# Side-chain swaps in a minibinder for a Methanocella glutaredoxin

The target is the protein annotated "Glutaredoxin and related protein" from Methanocella, or possibly one domain of it.

Target sequence: MTDIHIYSQPTCSACNEAKEYLKSKGIPYIDHDILKDEKALEEMIHVYKVRVTPLIIIGDKKLVGFDVEELEKALAQLK

Starting binder, the initial reference: MPGSAAVNAAIIEIAVKAFDEAIAEGLSEEEIKAALRAELRKAKRELPSEEDAKQLQRMFEEVFDDIAKLVIKIVKREQ

Predicted complex (target, then binder):
């Protein structure tokens, strides 16, 4: 089972759009609010080296920002 | 239309810059809060429109307590 992680902010409209897309497809994900979860922020900055949200991690794939076409391609590769 | 994307990226940069300064200068908790507000003022001037700057101000005030606690927590752990 491949976990999907979203690193997000509460004020981020693209983050909410990505979550709504996954919900509409019945795809579970783990949400990390980087403004409340210091470990998530540190992972984003130091591990993934990304400073924009959303950051979507699907297995070993790293998607920076919400691009529905790229997200769909990544999800299709899991099936 | 990623208008809020620029604002959300600015929020992350404000937190990161305040954290970097706090570590480098050994800032107190109150100095960290002051650094966050100074970085906000700089970020507002760098945005391309007054509407973006007003949005940044509103969103920053909404999340200020969370950001301050986050930065303070990370700084204490690094010391």
């Amino acid at each position: 089972m491949t976990d999907i992680h979203i690193y997000s902010q509460p004020t981020c409209s693209a983050c909410n759009e990505a979550k709504e897309y996954l919900k509409s497809k019945g795809i579970p994900y783990i949400d990390h609010d980087i403004l409340k979860d210091e470990k998530a922020l540190e992972e984003m900055i130091h591990v993934y080296k990304v400073r924009v949200t959303p950051l979507i991690i699907i297995g070993d794939k790293k998607l920076v920002g919400f691009d529905v076409e790229e997200l769909e391609k990544a999800l299709a590769q899991l099936k | 239309m990623p208008g809020s994307a620029a604002v959300n990226a600015a929020i992350i940069e404000i937190a990161v810059k305040a954290f970097d300064e706090a570590i480098a200068e050994g800032l107190s908790e109150e100095e960290i809060k002051a650094a966050l507000r100074a970085e906000l003022r700089k970020a507002k001037r760098e945005l391309p429109s007054e509407e973006d700057a007003k949005q940044l101000q509103r969103m920053f005030e909404e999340v200020f307590d969370d950001i301050a606690k986050l930065v303070i927590k990370i700084v204490k752990r690094e010391q």

Every structure and binding effect here comes from computation, not from measurement.

## Trial 1: M1->S

Does M1->S, at the very tip of the binder, matter? It is expected to help, and the variant becomes the reference. Neither side chain at this loop position keeps hold of the target. Binder I12 picks up a contact with target M44, but the contacts offer no direct explanation for the gain.

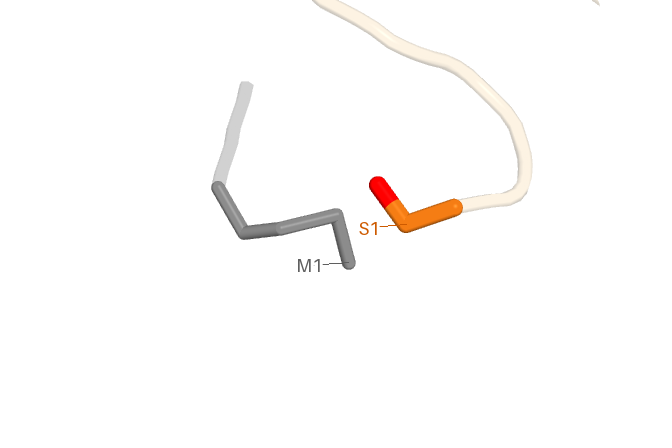
M1->S with the old binder overlaid on the new pose, the old side chain gray and the new orange; target residues, otherwise blue, are too distant to appear. Dashes in these pictures mark polar contacts in a single prediction; the text goes by what most predictions agree on, which may be fewer bonds.

## Trial 2: K73->Y/R77->E

What does K73->Y/R77->E do in helix 3? The variant is predicted to bind much more weakly, so the reference stays. Binder K73 and R77 normally form salt bridges with target E38 and E42, respectively. The variant cannot be placed reliably, but removing both positive charges and adding a negative one probably turns attraction to this acidic helix into repulsion.

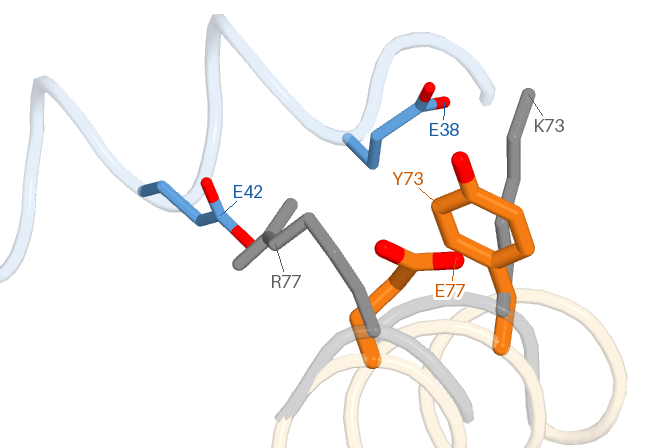
K73->Y/R77->E with target E38 and E42.

## Trial 3: M59->N/V63->Y

How does M59->N/V63->Y fare, earlier in the same helix? It is predicted to bind more tightly, and both swaps are carried forward. Binder position 59 rests against target T11 either way. Binder V63 reaches only target L35, whereas tyrosine also covers P10 and T11.

Binder N8 gains a hydrogen bond to the target's T11 backbone, although binder I11 and I12 let go of target L35 and M44, respectively. A ring spanning neighboring target loops is a plausible source of the gain, but this trial does not separate the swaps.

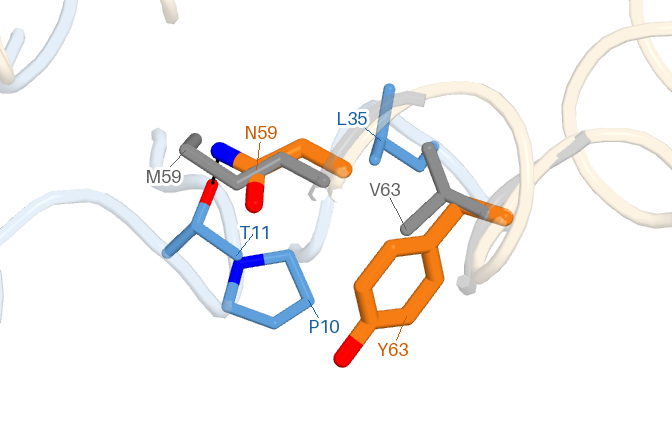
M59->N/V63->Y with target P10, T11 and L35.

## Trial 4: V16->Y/L70->Q

What comes of V16->Y/L70->Q? The pair is expected to hurt badly and is dropped. In helix 1, the binder's new tyrosine keeps valine's contact with target R51, adds I45, and hydrogen-bonds to the backbone of M44 and V50.

Binder L70 lies against target L35, E38 and L41. Glutamine retains only the L41 packing and hydrogen-bonds to the target backbone at I34 and L35. Polar groups must shed water to make such bonds, so they may not repay the lost nonpolar contact.

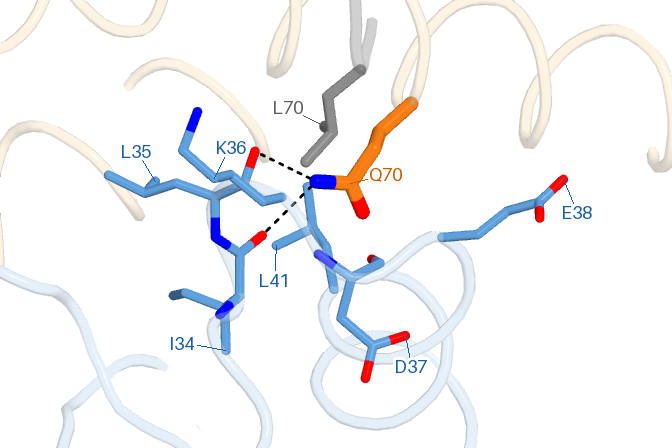
L70->Q with target I34, L35, E38 and L41.

## Trial 5: A9->Q/L70->E

And A9->Q/L70->E? Predicted binding is much weaker, leaving the reference unchanged. Binder A9 only grazes target Q9, R51 and V52, and the variant has no trustworthy pose. Glutamate in place of binder L70 would put a negative charge among target L35, L41 and the acidic E38, a likely penalty, though the glutamine may contribute.

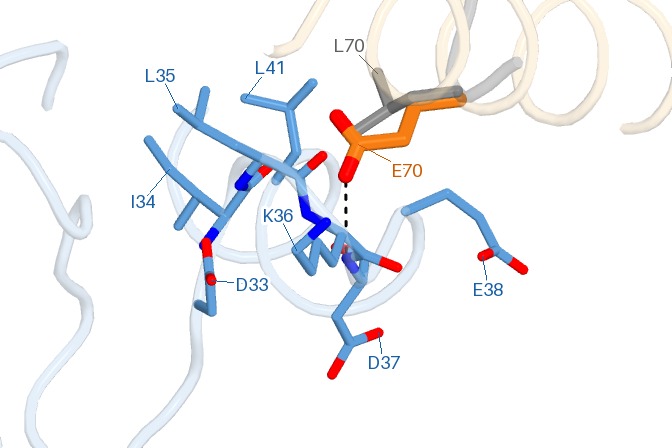
L70->E with nearby target residues, including L35, D37, E38 and L41.

## Trial 6: D66->Y

What happens with D66->Y alone? This helix 3 swap is expected to hurt and is not kept. Binder D66 forms a salt bridge with target K36. Tyrosine gives that up, lying against target L35, K36 and E38 and hydrogen-bonding to the backbone of I34, D37 and E38.

The binder also shifts. Its F19, I74 and E78 meet target H46, while its N59, Y63 and L70 lose target T11, P10 and L35, respectively. The new contacts apparently do not make up for those displaced.

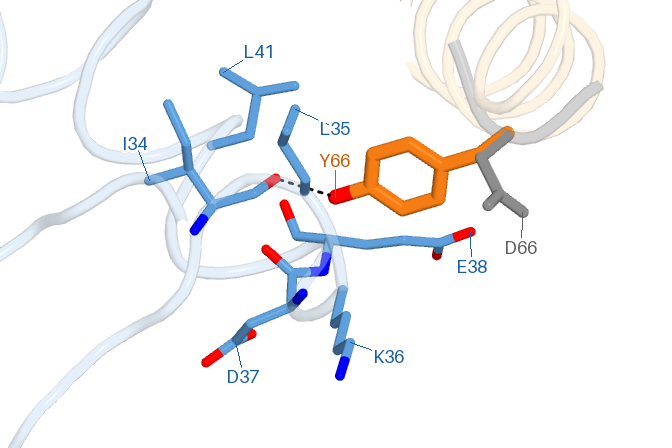
D66->Y with target I34 through E38 and L41, the old binder overlaid on the new pose.

## Trial 7: N8->T/L70->S

How do the small hydroxyl side chains of N8->T/L70->S compare? The variant is predicted to bind far more weakly, and the reference stands. In helix 1, threonine keeps binder N8's backbone hydrogen bond to target Q9 but loses the bonds to T11. Serine at binder position 70 touches target E38 without reaching L35 or L41, and binder K73 loses its salt bridge to E38. Losses on either helix could account for the result.

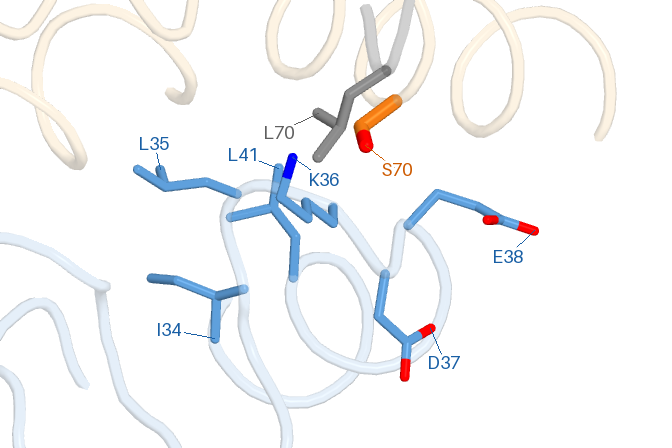
L70->S with target residues including L35, E38 and L41.

## Trial 8: S4->M/E13->P

What is the effect of S4->M/E13->P in helix 1? It is expected to hurt greatly, so neither swap stays. Binder S4 just brushes target S13, while binder E13 forms a salt bridge with target R51. No dependable pose emerges for the variant. Proline removes the charge and tends to disrupt helices, which could explain the outcome, but methionine's share is unknown.

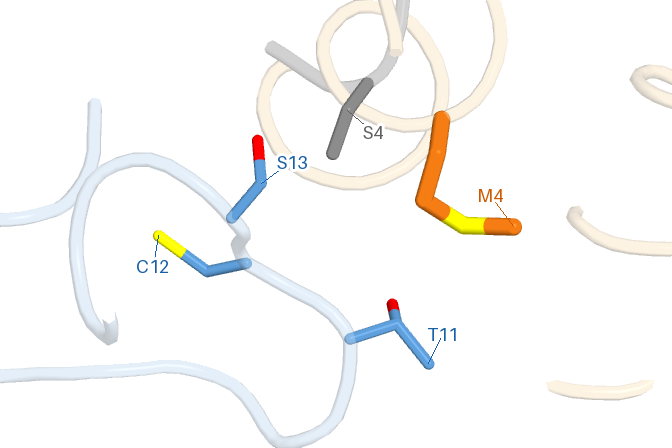
S4->M with target T11, C12 and S13.

## Trial 9: I12->W/D66->S

Where does I12->W/D66->S leave the binder? It is predicted to bind much more weakly, and the pair is discarded. Binder I12, in helix 1, nestles among target I34, R51 and V52. Tryptophan may be too bulky there, and serine cannot replace binder D66's salt bridge to target K36. With the variant's placement uncertain, both explanations remain inferences.

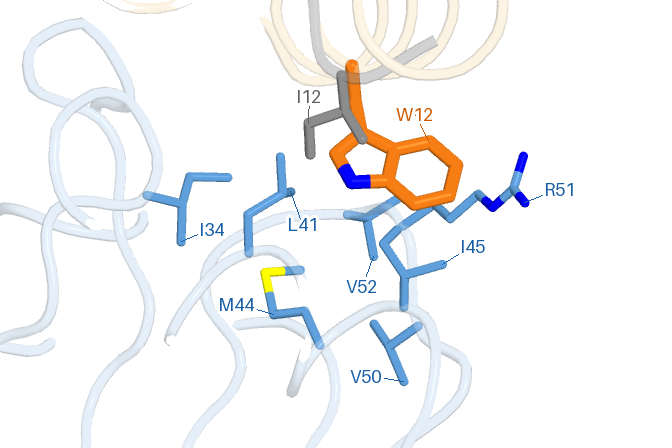
I12->W overlaid on the reference pose, with target residues including I34, M44, R51 and V52.

## Trial 10: I12->Y/D66->W

What about I12->Y/D66->W at the same positions? These swaps are also expected to hurt severely and are set aside. Again the binder finds no convincing pose. Tyrosine may crowd the site formed by target I34, R51 and V52, while tryptophan removes the negative charge facing target K36.

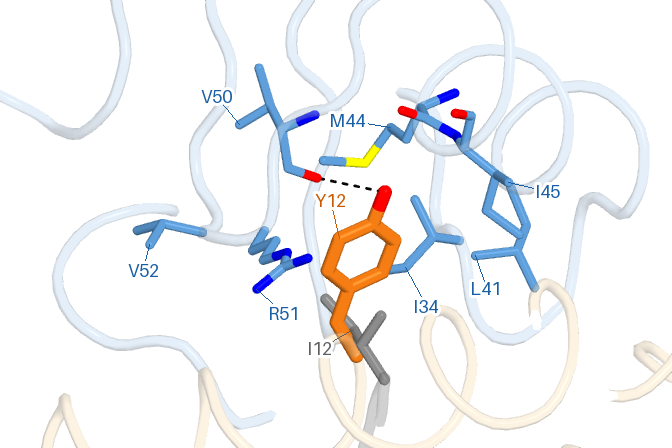
I12->Y with target residues including I34, M44, R51 and V52.

## Trial 11: N59->H/E78->K

Does N59->H/E78->K in helix 3 change things? The variant is predicted to bind more tightly and becomes the reference. Histidine keeps asparagine's contact with target T11. Binder E78 sits uncomfortably near the equally negative target E42, and lysine replaces that pairing with a salt bridge.

Elsewhere, binder N8 and L70 add contacts with target T11 and D37, respectively, while binder K73 loses its bridge to target E38. The charge reversal is an appealing explanation, though this trial alone cannot establish it.

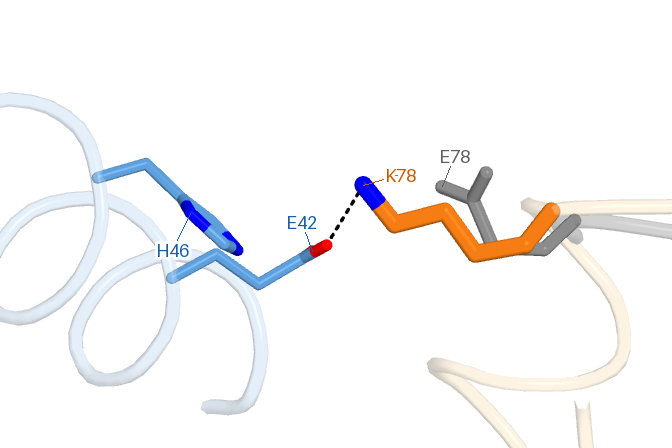
E78->K with target E42 and H46.

## Trial 12: H59->N

What if H59->N restores the asparagine? Predicted binding is about the same, and the reference keeps histidine. Both side chains touch target T11. Binder G3 gains a backbone hydrogen bond with that residue as binder N8 stops packing against it. Since this variant retains binder K78, the comparison points to E78->K as the source of the previous gain.

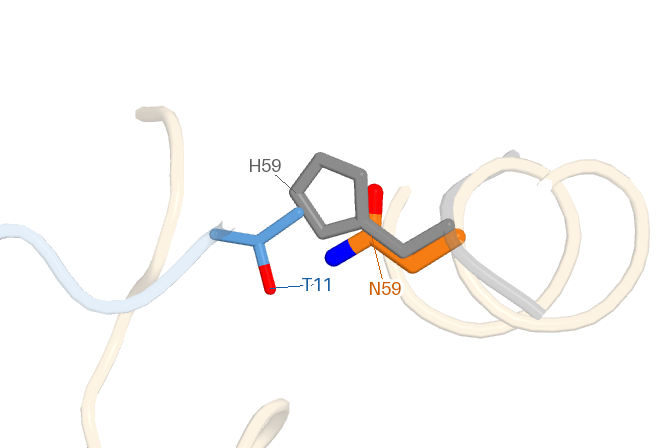
H59->N with target T11.

## Trial 13: Y63->R/D66->L

How does the binder respond to Y63->R/D66->L? It is predicted to bind far more weakly, so the reference holds. Binder Y63 covers target P10, T11 and L35, and binder D66 pairs with target K36. The new contacts cannot be modelled with confidence, but arginine probably fits that surface less well than a flat ring, and leucine cannot form a salt bridge.

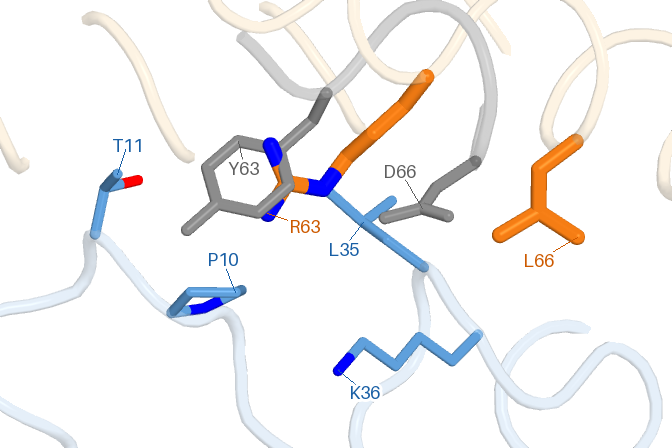
Y63->R/D66->L with target P10, T11, L35 and K36.

## Trial 14: E13->L/L70->E

What follows when E13->L/L70->E makes a glutamate and a leucine trade places? The exchange is expected to hurt a great deal and is rejected. The pose is unresolved, but both positions look mismatched: target R51 loses its acidic partner, and the patch around target L35 and L41 faces a charge that nearby D37 and E38 should repel.

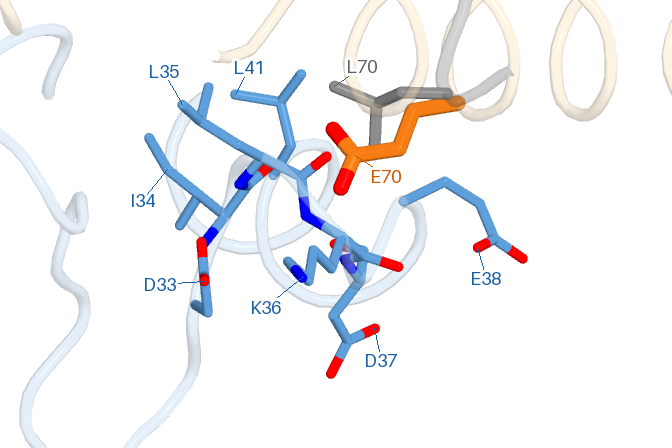
L70->E overlaid on the reference pose, with target residues including L35, D37, E38 and L41.

## Trial 15: N8->Y/K73->N

How does N8->Y/K73->N compare with the reference? It is predicted to bind more weakly and is not adopted. Tyrosine preserves binder N8's contacts with target Q9, T11 and C12, hydrogen bonds included. The shorter asparagine at binder position 73 hardly reaches target E38, and binder I12 and H59 lose target Q9 and T11, respectively. These scattered losses may add up.

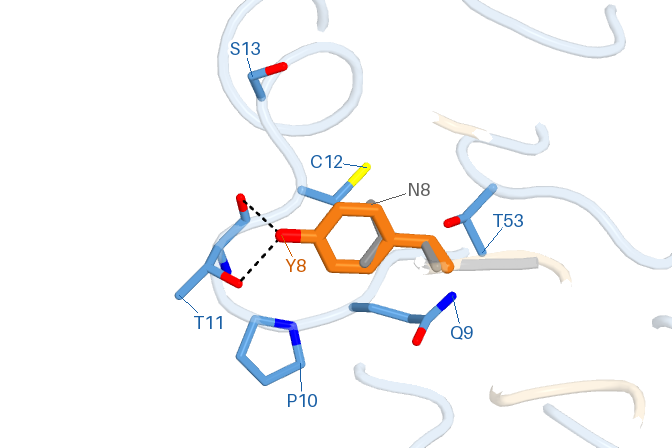
N8->Y with target Q9 through S13 and T53.

## Trial 16: I11->R

What does the single swap I11->R do in helix 1? It is expected to hurt substantially, so isoleucine stays. Binder I11 only skims target Q9, T11 and L35, whereas arginine hydrogen-bonds to Q9, T11 and the P10 backbone.

Binder H59 and K73 gain polar contacts too, while binder N8 and L70 lose packing on target T11 and D37, respectively. The contacts do not readily explain so large a drop. One possibility is the cost of confining a charge without an acidic partner.

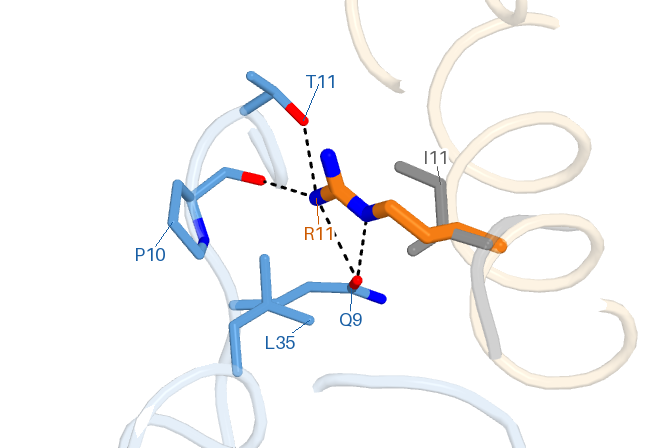
I11->R with target Q9, P10, T11 and L35.

## Trial 17: I12->F/R77->K

Does I12->F/R77->K make a difference? The variant is predicted to bind much more weakly, and the reference remains. Phenylalanine at binder position 12 keeps target I34, M44 and R51 and adds L41, but loses Q9 and V52. Lysine at binder position 77 still bridges to target E42, but gives up arginine's bridge to E38 and its packing on E38 and K39. Each swap preserves chemical class, which suggests that shape and reach matter too.

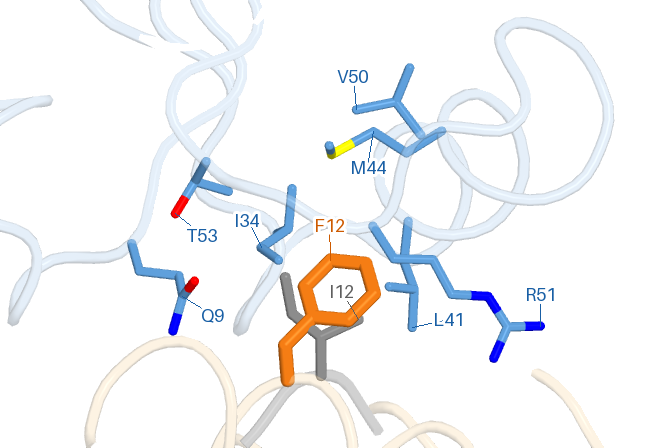
I12->F with target residues including Q9, I34, L41, M44 and R51.

## Trial 18: E13->A/Y63->I

What results from E13->A/Y63->I? The pair is expected to hurt considerably and is left behind. Alanine removes binder E13's salt bridge to target R51. Isoleucine at binder position 63 touches target L35 but not P10 or T11, much like the original valine. Binder N8 also loses its hydrogen bonds to target T11, suggesting a looser hold on that whole loop.

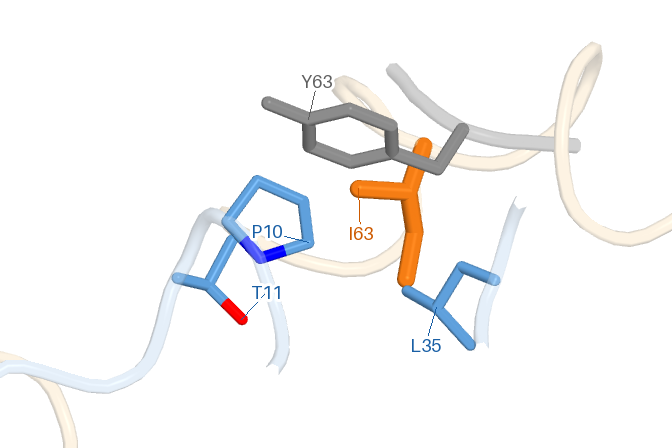
Y63->I with target P10, T11 and L35.

## Trial 19: F19->K/L70->I

How does F19->K/L70->I fare? It is predicted to bind more tightly, and both swaps enter the reference. Binder F19, in helix 1, has no lasting target contact, and lysine only brushes target H46. Isoleucine at binder position 70 keeps target L35 and E38, trading D37 and L41 for K36. Binder R77 loses its bridge to target E42.

These contacts do not clearly explain the gain, and neither swap is isolated. Unlike the other replacements for binder L70, however, isoleucine keeps the position nonpolar.

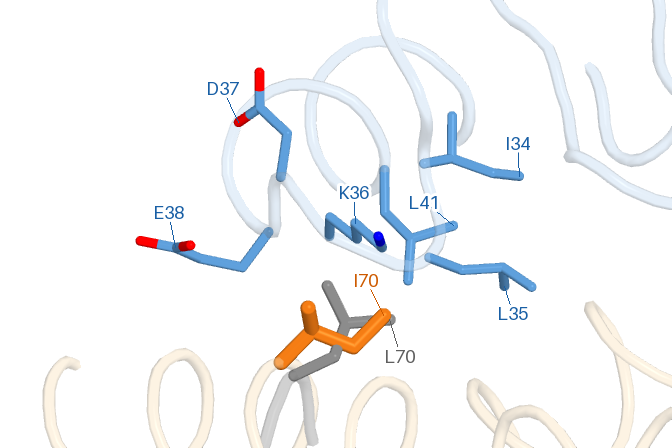
L70->I with target I34 through E38 and L41.

## The resulting design

The best design overall carries M1->S/F19->K/M59->H/V63->Y/L70->I/E78->K. It is predicted to bind much more tightly than the start, with a confidently modelled interface.

Its sequence: SPGSAAVNAAIIEIAVKAKDEAIAEGLSEEEIKAALRAELRKAKRELPSEEDAKQLQRHFEEYFDDIAKIVIKIVKRKQ

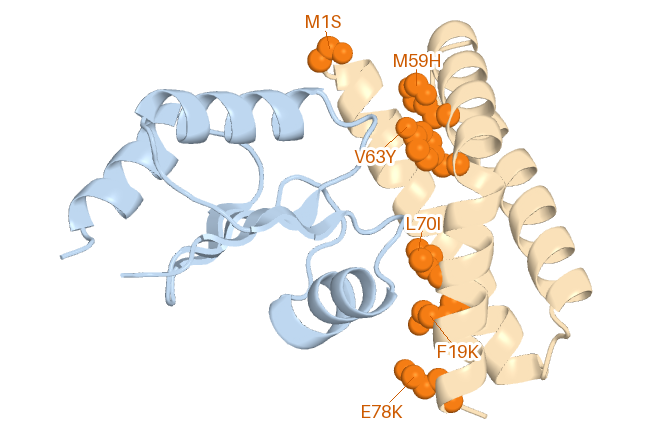
The whole complex, with the target pale blue, the binder pale orange and side chains that differ from the start as orange spheres.

## What this target wants from a binder

On binder helix 1, the predictions favor N8 for hydrogen bonding to the target's Q9 and T11, a medium-sized aliphatic I12 against target I34, R51 and V52, and an acidic E13 opposite target R51. Binder V16 adds nonpolar contact with target I45.

On helix 3, they favor an aromatic Y63 across target P10, T11 and L35, an acidic D66 near target K36, and leucine or isoleucine at position 70 against target L35. Binder position 59 accepts histidine or asparagine. Facing the target's acidic E38 and E42, the preferred binder surface is positive, with K73, R77 and K78 around the nonpolar I74.

The predictions disfavor aromatic bulk at binder positions 12 and 66, arginine at 11, polar or acidic residues at 70, loss of the acid at 13, and negative charge opposite target E42. Much of this comes from paired swaps, so the evidence is cleanest for keeping binder D66, avoiding I11->R and making E78->K. Overall, the models favor matched charges and well-fitted nonpolar side chains over simply adding hydrogen bonds.